A lone arginine stood out in the binding site of this putative nickel-responsive regulator from Pseudomonadota. It offered a positive charge on a face of β-strands and adjoining loops otherwise made up largely of hydrophobic and neutral polar residues. Against this face lay a 67-residue minibinder with two helices.

Target sequence: MSQPAYKPNHLVSRISVSLSQELLADLDDMVECRGFDSRSQAISDMINQQLVEHKRQLGDEVMAGTITVFYDHSVPGLQKKLSDLQFKHIDEVISSLHVHLAEHKMMEVILVQGPARRLQAIANEIITLRGVITGRLQLMAAVMPPLYSLT

Starting binder: LSPDRLERIYGALDQFFENAYRLFAANRRERGMTPGMRAQLRALERELEANINALMPQFEEEDAAAQ

A model of the two together, with the target as the first chain:
């Protein structure tokens, strides 16, 4: 029997999945609670979010994030090294913020954008500087448009 | 810097990160950083600084109370 499964959209493919009744009910509750328009929209959004995370693990996706650095500001030359590294990576560094902690301790929050593998490398380069106590890179879950001007 | 206190500082950072993300997401159609976005980002940065600065006296009070 030939039956046109007609949806006039050449960009869409159909799939079928089997879900437990309990899982389907939970999905429907989430669709309503979070304001999705349909099951298909919710599933597509969840798949897209997981694909973004997968590409982030591969390191090629352009992402935004923060590099947070806790350091002893009394270490000679450290602030200059931090500034020089940020200038070296001017294509990825958007802005930075300095926050005083107790005594000689400082926190610097560096807002960055670029391929995830490059952001990880920049963070590692900064965090391993002598006088850095600890630090972390936190990546945004969703892909963002470029934050700096392209013109 | 104890693990507990670092976690409290990271809590303020997580809030800043979420607010910065929402700012950029709300302006995702812009090409680059507009003056309005820069002003709002600076306000978020000042809020983060204030939240961190508020933690320092709390840490000191906790140290004094433990004696």
């Amino acid at each position: 029997m030939s039956q046109p499964a007609y949806k006039p959209n050449h960009l869409v493919s159909r799939i079928s999945v089997s879900l437990s009744q309990e899982l389907l009910a939970d999905l429907d509750d989430m669709v309503e609670c979070r304001g999705f328009d349909s099951r298909s929209q919710a599933i597509s959004d969840m798949i897209n979010q997981q694909l973004v995370e997968h590409k982030r693990q591969l390191g090629d996706e352009v992402m935004a994030g923060t590099i947070t650095v806790f350091y002893d500001h009394s270490v000679p030359g450290l602030q200059k090294k931090l500034s020089d590294l940020q200038f070296k990576h001017i294509d990825e560094v958007i802005s930075s913020l300095h926050v005083h902690l107790a005594e000689h301790k400082m926190m610097e929050v560096i807002l960055v954008q670029g391929p995830a593998r490059r952001l990880q490398a920049i963070a590692n380069e900064i965090i391993t500087l002598r006088g850095v106590i600890t630090g972390r890179l936190q990546l945004m879950a969703a892909v963002m448009p470029p934050l700096y001007s392209l013109t | 810097l104890s693990p507990d206190r670092l976690e409290r500082i990271y809590g303020a950072l997580d809030q800043f990160f979420e607010n910065a993300y929402r700012l950029f997401a709300a302006n995702r159609r812009e090409r680059g950083m507009t003056p309005g976005m820069r002003a709002q980002l600076r306000a978020l940065e000042r809020e983060l600084e204030a939240n961190i600065n508020a933690l320092m006296p709390q840490f000191e009070e906790e140290d004094a109370a433990a004696q």

Binder helix 1 ran past that arginine, Arg136, on its way from target Phe70 to Met140, while helix 2 covered target Leu97, Val99 and Leu101. All structures and binding outcomes described here were computed, and none came from an experiment. Each mutant of the binder was made from, and compared with, the best design so far, called the reference.

## Mutant 1: Phe17Leu

Phe17, on helix 1, rested against target Gly65, Thr66, Gln138, Leu139 and Met140. Its replacement by leucine brought essentially no change in predicted binding, and the starting design remained the reference. Leucine reached only Gln138 and Met140, suggesting that the ring's wider coverage gave little net benefit in this setting.

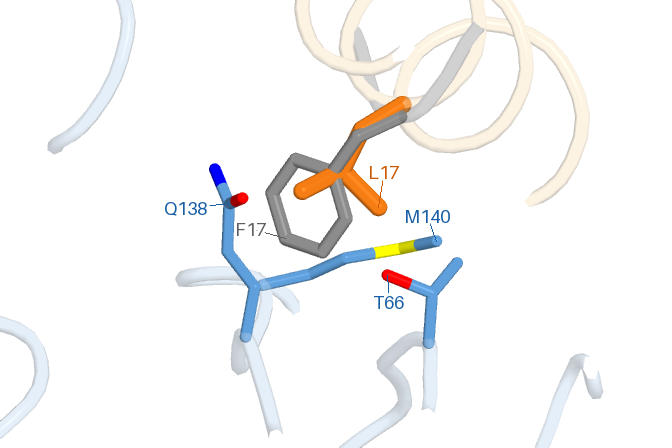
Phe17Leu, with the old binder laid onto the new pose, showing the old side chain in gray, the new one in orange, and target Thr66, Gln138 and Met140 in blue. Each close-up shows one of several predicted models, with close polar atoms joined by dashes; only those that persist from model to model count as bonds in the text.

## Mutant 2: Ile52Glu

Glutamate replaced Ile52, which touched target Met107 from helix 2. This mutant's predicted binding fell far short of the reference. It could not be placed reliably on the target, but a likely cause was the cost of stripping water from a carboxylate in hydrophobic surroundings.

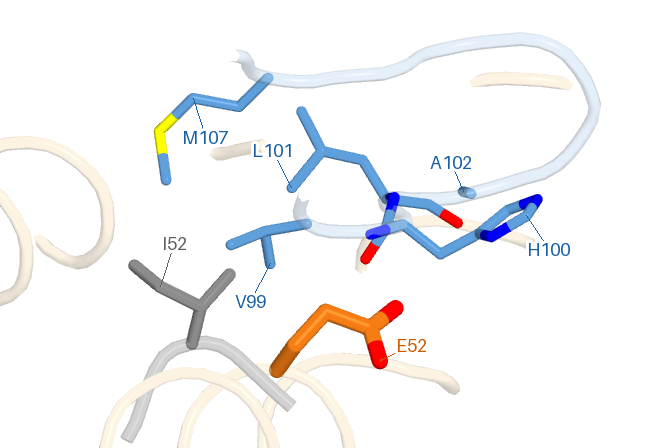
Ile52Glu laid onto the earlier design's pose, near target Val99, Leu101 and Met107.

## Mutant 3: Phe16Tyr

Phe16Tyr added a hydroxyl to a helix 1 ring that only grazed target Thr66. The modelled interface was plausibly as stable as before, and the replacement was not kept. Tyrosine sat more fully against Thr66, but the closer contact apparently added little.

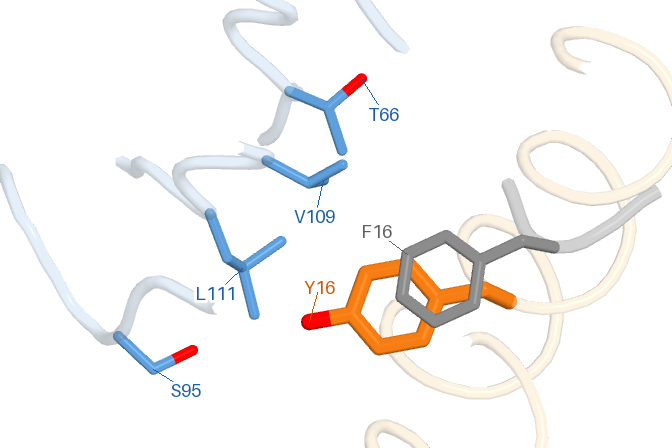
Phe16Tyr beside target Thr66, Ser95, Val109 and Leu111.

## Mutant 4: Leu13Met/Glu45Asp

This pair altered Leu13 of helix 1, which met target Thr68 and Val109, and Glu45 of helix 2, which lay against target Leu97. Together the replacements were predicted to weaken binding. No dependable bound structure emerged, and this mutant alone could not show whether the flexible methionine or the shorter acid was responsible.

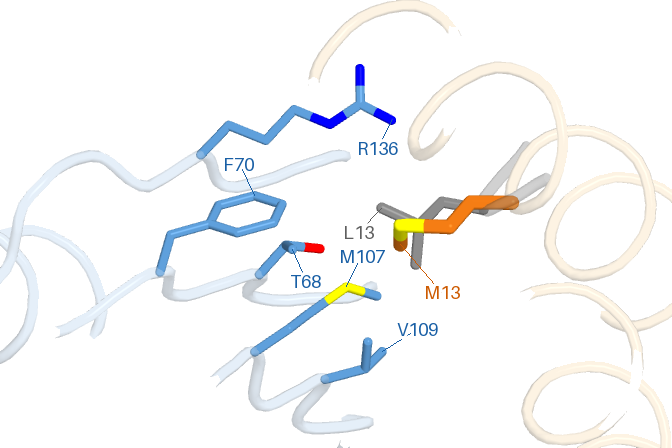
Leu13Met among target Thr68, Phe70, Met107 and Val109.

## Mutant 5: Asp14Leu

Asp14, on helix 1, formed a salt bridge with target Arg136 and a hydrogen bond to target Gln138. The binder bearing leucine there was expected to engage the target far less tightly than the reference did. Its placement was uncertain, but leucine could supply neither interaction and probably left these polar target groups facing hydrocarbon.

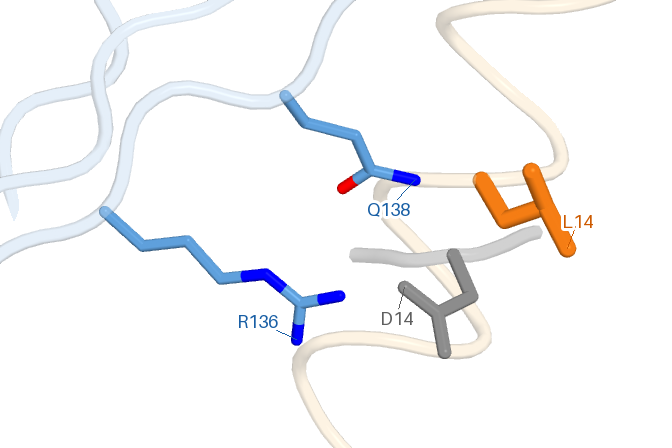
Asp14Leu opposite target Arg136 and Gln138.

## Mutant 6: Met56Phe

Phenylalanine replaced Met56, the helix 2 residue lying on target Leu101. The computed affinity declined. With no trustworthy model of the complex, the cause remained open, although a rigid ring may have fitted poorly where a pliable chain could adapt.

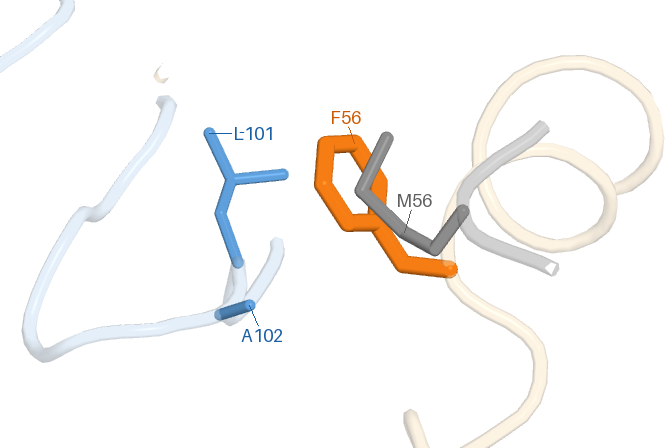
Met56Phe next to target Leu101 and Ala102.

## Mutant 7: Glu45Asp

Glu45Asp, now made alone, shortened the side chain that leaned on target Leu97. The prediction was a worse binder. Its contacts could not be assigned with confidence, but the missing methylene may have been needed to reach Leu97. This replacement could have accounted for the loss in mutant 4, leaving the effect of Leu13Met unresolved.

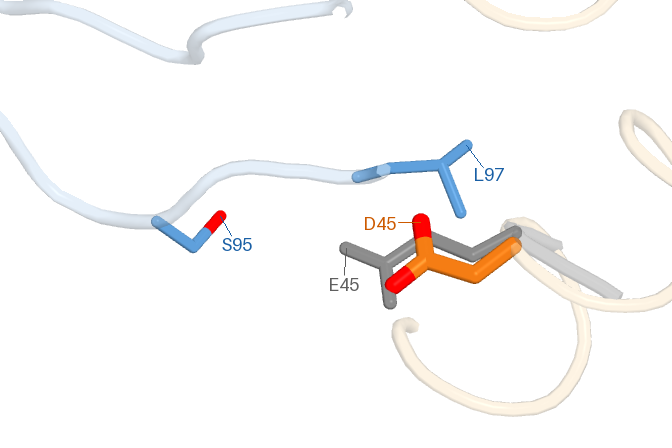
Glu45Asp laid onto the earlier design's pose, beside target Ser95 and Leu97.

## Mutant 8: Leu13Val

Leu13Val placed a shorter, β-branched side chain where leucine had touched target Thr68 and Val109. In predicted binding, this mutant outperformed the reference by a wide margin and became the new reference.

Val13 kept Val109 and gave up Thr68. Nearby, binder Phe16 gained target Val109, and binder Phe17 gained target Ala64 and Leu111. Binder Asp14 lost its hydrogen bond to target Gln138, and binder Tyr21 lost contact with target Ala142. The smaller residue probably let helix 1 settle differently on the sheet, with better packing by its neighbours outweighing those losses.

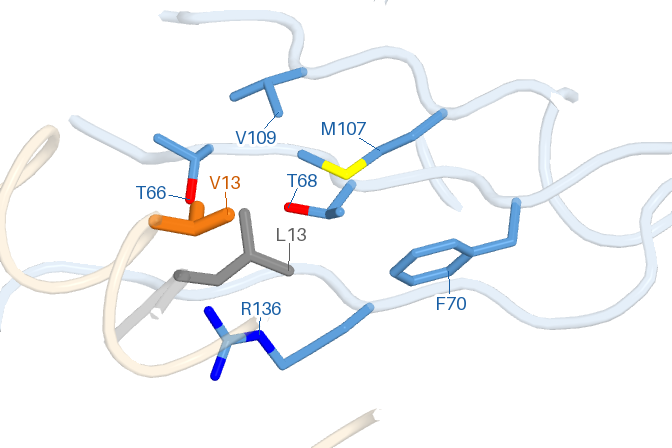
Leu13Val amid target Thr66, Thr68, Met107 and Val109.

## Mutant 9: Phe17Leu with Val13

Phe17Leu was made again, in a binder whose Phe17 now covered target Ala64, Gly65, Thr66, Leu111, Gln138, Leu139 and Met140. The modelled interface was plausibly more stable, and the replacement joined Val13 in the reference.

Leu17 retained all but Leu111 and Leu139. Binder Val13 and Phe16 both gained target Thr66, and Phe16 also took up Leu111. A replacement that had been neutral beside Leu13 thus helped beside Val13, perhaps because the helix could exploit the room freed at position 17 only once position 13 was smaller.

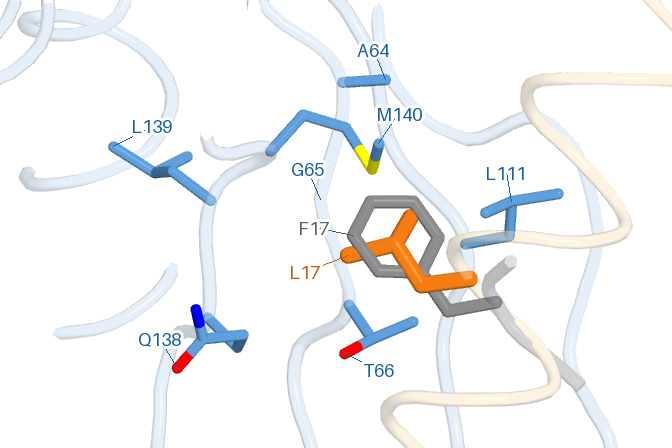
Phe17Leu against target Ala64, Gly65, Thr66, Leu111, Gln138 and Met140.

## Mutant 10: Ile52Phe

Ile52, by now touching target Val99 as well as Met107, was exchanged for phenylalanine. The replacement weakened predicted binding. The ring kept both partners and added target Val109, but binder Leu6 parted from target Thr134 and binder Met33 from target Tyr148. Accommodating extra bulk here may have shifted the binder at the expense of distant contacts.

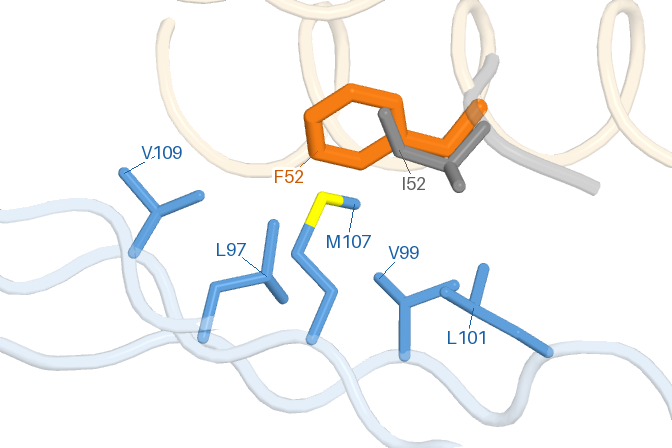
Ile52Phe among target Val99, Met107 and Val109.

## Mutant 11: Ile52Met/Met56Val

These replacements fell one turn apart on helix 2, where Ile52 met target Val99 and Met107, and Met56 met target Leu101. The binder bearing both was predicted to engage less tightly than the reference. The new side chains kept the same partners, so local contacts did not explain the result. Binder Leu6 and Met33 again lost target Thr134 and Tyr148, respectively, but neither replacement could be singled out.

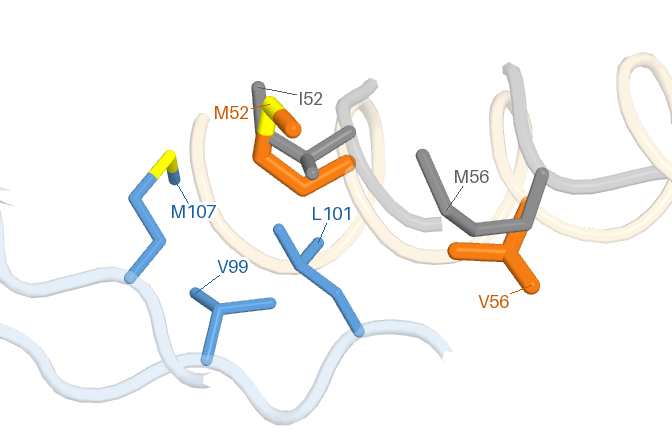
Ile52Met/Met56Val facing target Val99, Leu101 and Met107.

## Mutant 12: Asp14Gln/Tyr21Val

On helix 1, a neutral amide replaced Asp14, the salt-bridge partner of target Arg136, and valine replaced Tyr21, which lay on target Met140 and Met144. The computed affinity improved, and both replacements were carried forward.

Gln14 hydrogen-bonded to target Gln138, while binder Glu7 took over the salt bridge to Arg136. Val21 nestled against target Met140 and Ala142. Binder Tyr10 gained a backbone hydrogen bond with Gln138 and binder Leu17 reached target Leu139, although binder Met33 lost target Tyr148. The credit could not be divided between the replacements. Taken with Asp14Leu, however, the result suggested that position 14 needed hydrogen-bonding ability more than a charge.

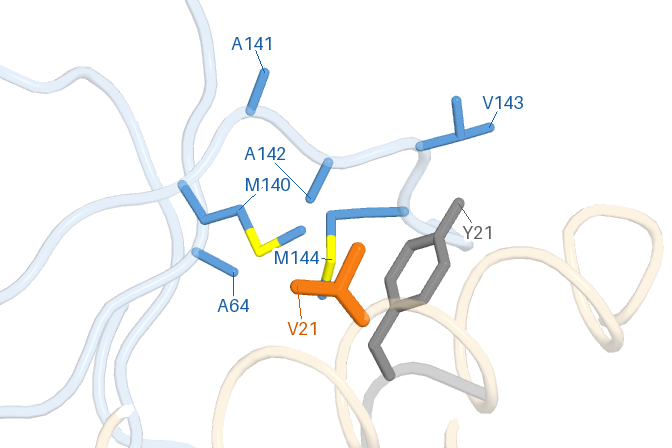
Tyr21Val near target Met140, Ala142 and Met144.

## Mutant 13: Val13Ala/Glu49Lys

This pair trimmed Val13, which touched target Thr66 and Val109, and reversed the charge of Glu49, which rested on target Val99 from helix 2. The result was a worse predicted binder. Ala13 merely brushed target Thr66, Thr68 and Gln138, whereas Lys49 kept Val99 and added target Leu97. Alanine was probably too small to fill the space, though a cost from the lysine could not be excluded.

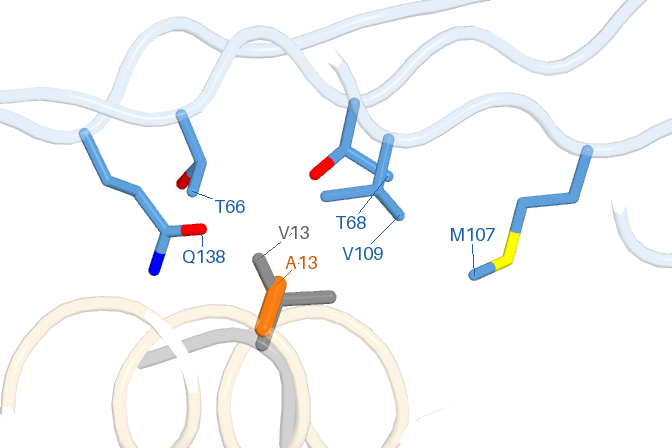
Val13Ala with target Thr66, Thr68, Val109 and Gln138.

## Mutant 14: Leu6Gln/Glu49Met

Glutamine replaced Leu6, which lay against target Phe70 and Thr134 early in helix 1, and methionine replaced Glu49 over target Val99. The mutant underperformed the reference in predicted binding. Gln6 lost Phe70 and only skimmed Thr134. Met49 added target Leu97, but binder Glu45 lost it. Poorer hydrophobic cover of Phe70 seemed the likelier cause, although neither replacement was examined alone.

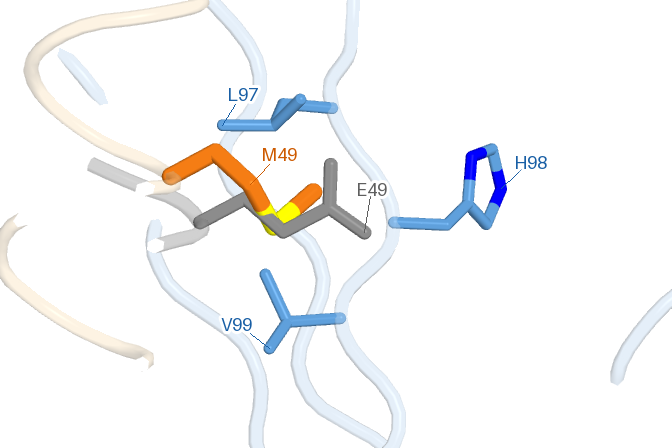
Glu49Met beside target Leu97, His98 and Val99.

## Mutant 15: Glu49Trp

Glu49Trp alone put a large aromatic group in place of the acid that touched target Val99. The computed interface was plausibly about as stable as before, and the reference kept its glutamate. Trp49 spanned target Leu97 and Val99 while binder Glu45 lost Leu97, an exchange that may have cancelled out. Such tolerance pointed, without proof, to positions 13 and 6 as the sources of loss in the preceding two mutants.

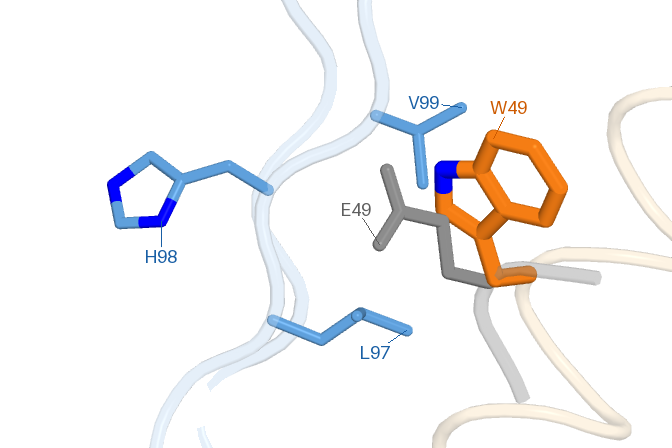
Glu49Trp over target Leu97, His98 and Val99.

## Mutant 16: Leu48Tyr

Leu48, on helix 2, sat against target Leu97 and Val109. Its replacement by tyrosine was predicted to weaken binding. Although larger, Tyr48 made only glancing contact with Leu97. Binder Phe16 and Glu49 picked up that residue, while Glu49 lost target Val99 and binder Leu6 lost target Thr134. The flat, polar-tipped ring apparently could not occupy a space suited to leucine.

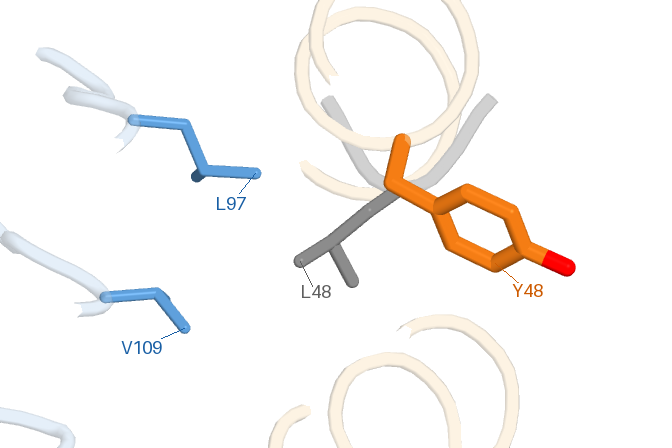
Leu48Tyr next to target Leu97 and Val109.

## Mutant 17: Leu17Val

Leu17Val shortened the side chain that covered target Ala64, Gly65, Thr66, Gln138, Leu139 and Met140. This binder was expected to hold the target less tightly than the reference did. Val17 retained only Gly65, Thr66 and Met140, and binder Met56 lost target Leu101. Binder Tyr10 and Val13 came to rest on Gln138, but seemingly did not make up for valine's limited reach.

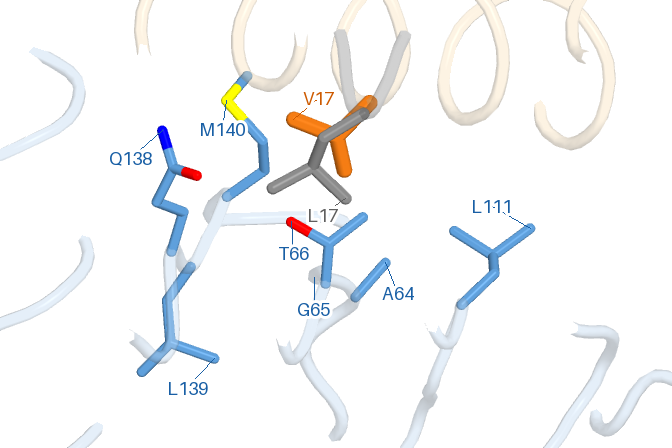
Leu17Val among target Gly65, Thr66, Gln138 and Met140.

## Mutant 18: Leu17Ala

Leu17Ala left a methyl group where leucine had bridged the target segments Ala64 to Thr66 and Gln138 to Met140. The predicted affinity declined. Ala17 touched Met140 alone, and new contacts of binder Tyr10 with target Gln138 and binder Glu49 with target Leu97 did not compensate. Like valine, alanine probably left the space over these strands underfilled.

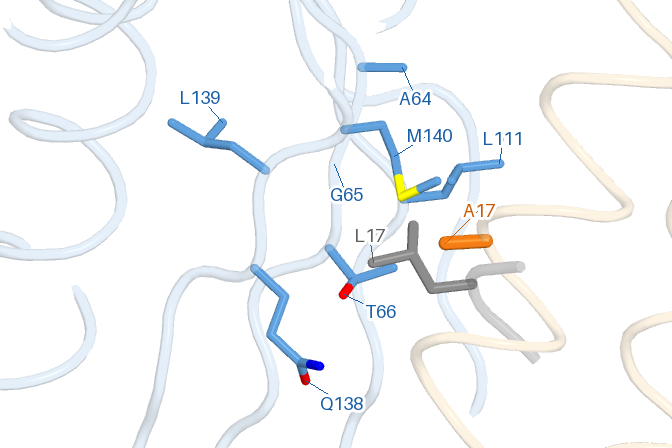
Leu17Ala facing target Ala64, Gly65, Thr66 and Met140.

## The final design and its site

The best design overall was mutant 12, which carried Leu13Val/Asp14Gln/Phe17Leu/Tyr21Val. Its interface was modelled with confidence, and its predicted binding was far better than that of the starting binder.

Final binder: LSPDRLERIYGAVQQFLENAVRLFAANRRERGMTPGMRAQLRALERELEANINALMPQFEEEDAAAQ

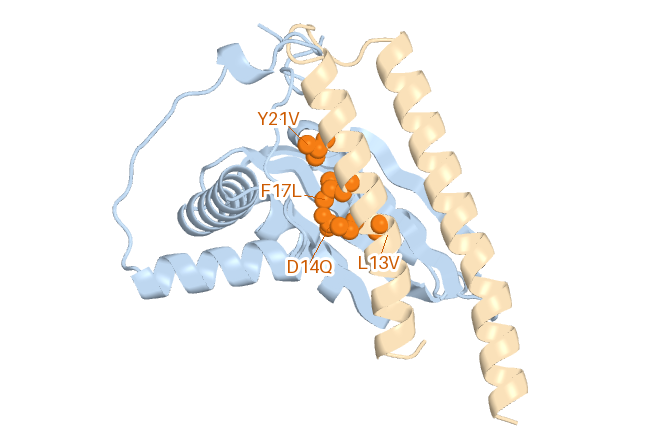
The whole final complex, with the target in pale blue, the binder in pale orange and the side chains that differ from the start as orange spheres.

The predictions favored aliphatic side chains of closely matched size in the middle of helix 1. Valine served best at position 13, over target Thr66 and Val109. With that in place, leucine served best at position 17, where phenylalanine appeared too bulky and valine and alanine too short. Target Arg136 and Gln138 called for polar partners, supplied by binder Glu7 and Gln14. Binder Leu6 over target Phe70, and binder Val21 beside target Met140, also belonged to the favored arrangement, though both were judged only through paired replacements.

On helix 2, the predictions favored retaining Glu45, Leu48, Ile52 and Met56 along target Leu97, Val99, Leu101 and Met107, with Glu45 also hydrogen-bonding to target Ser95. Position 49 tolerated tryptophan and position 16 tolerated tyrosine, without gain. The replacements most strongly disfavored were an acid at position 52 and a hydrophobic leucine at position 14, followed by aromatic rings at 48, 52 or 56 and a shorter acid at 45.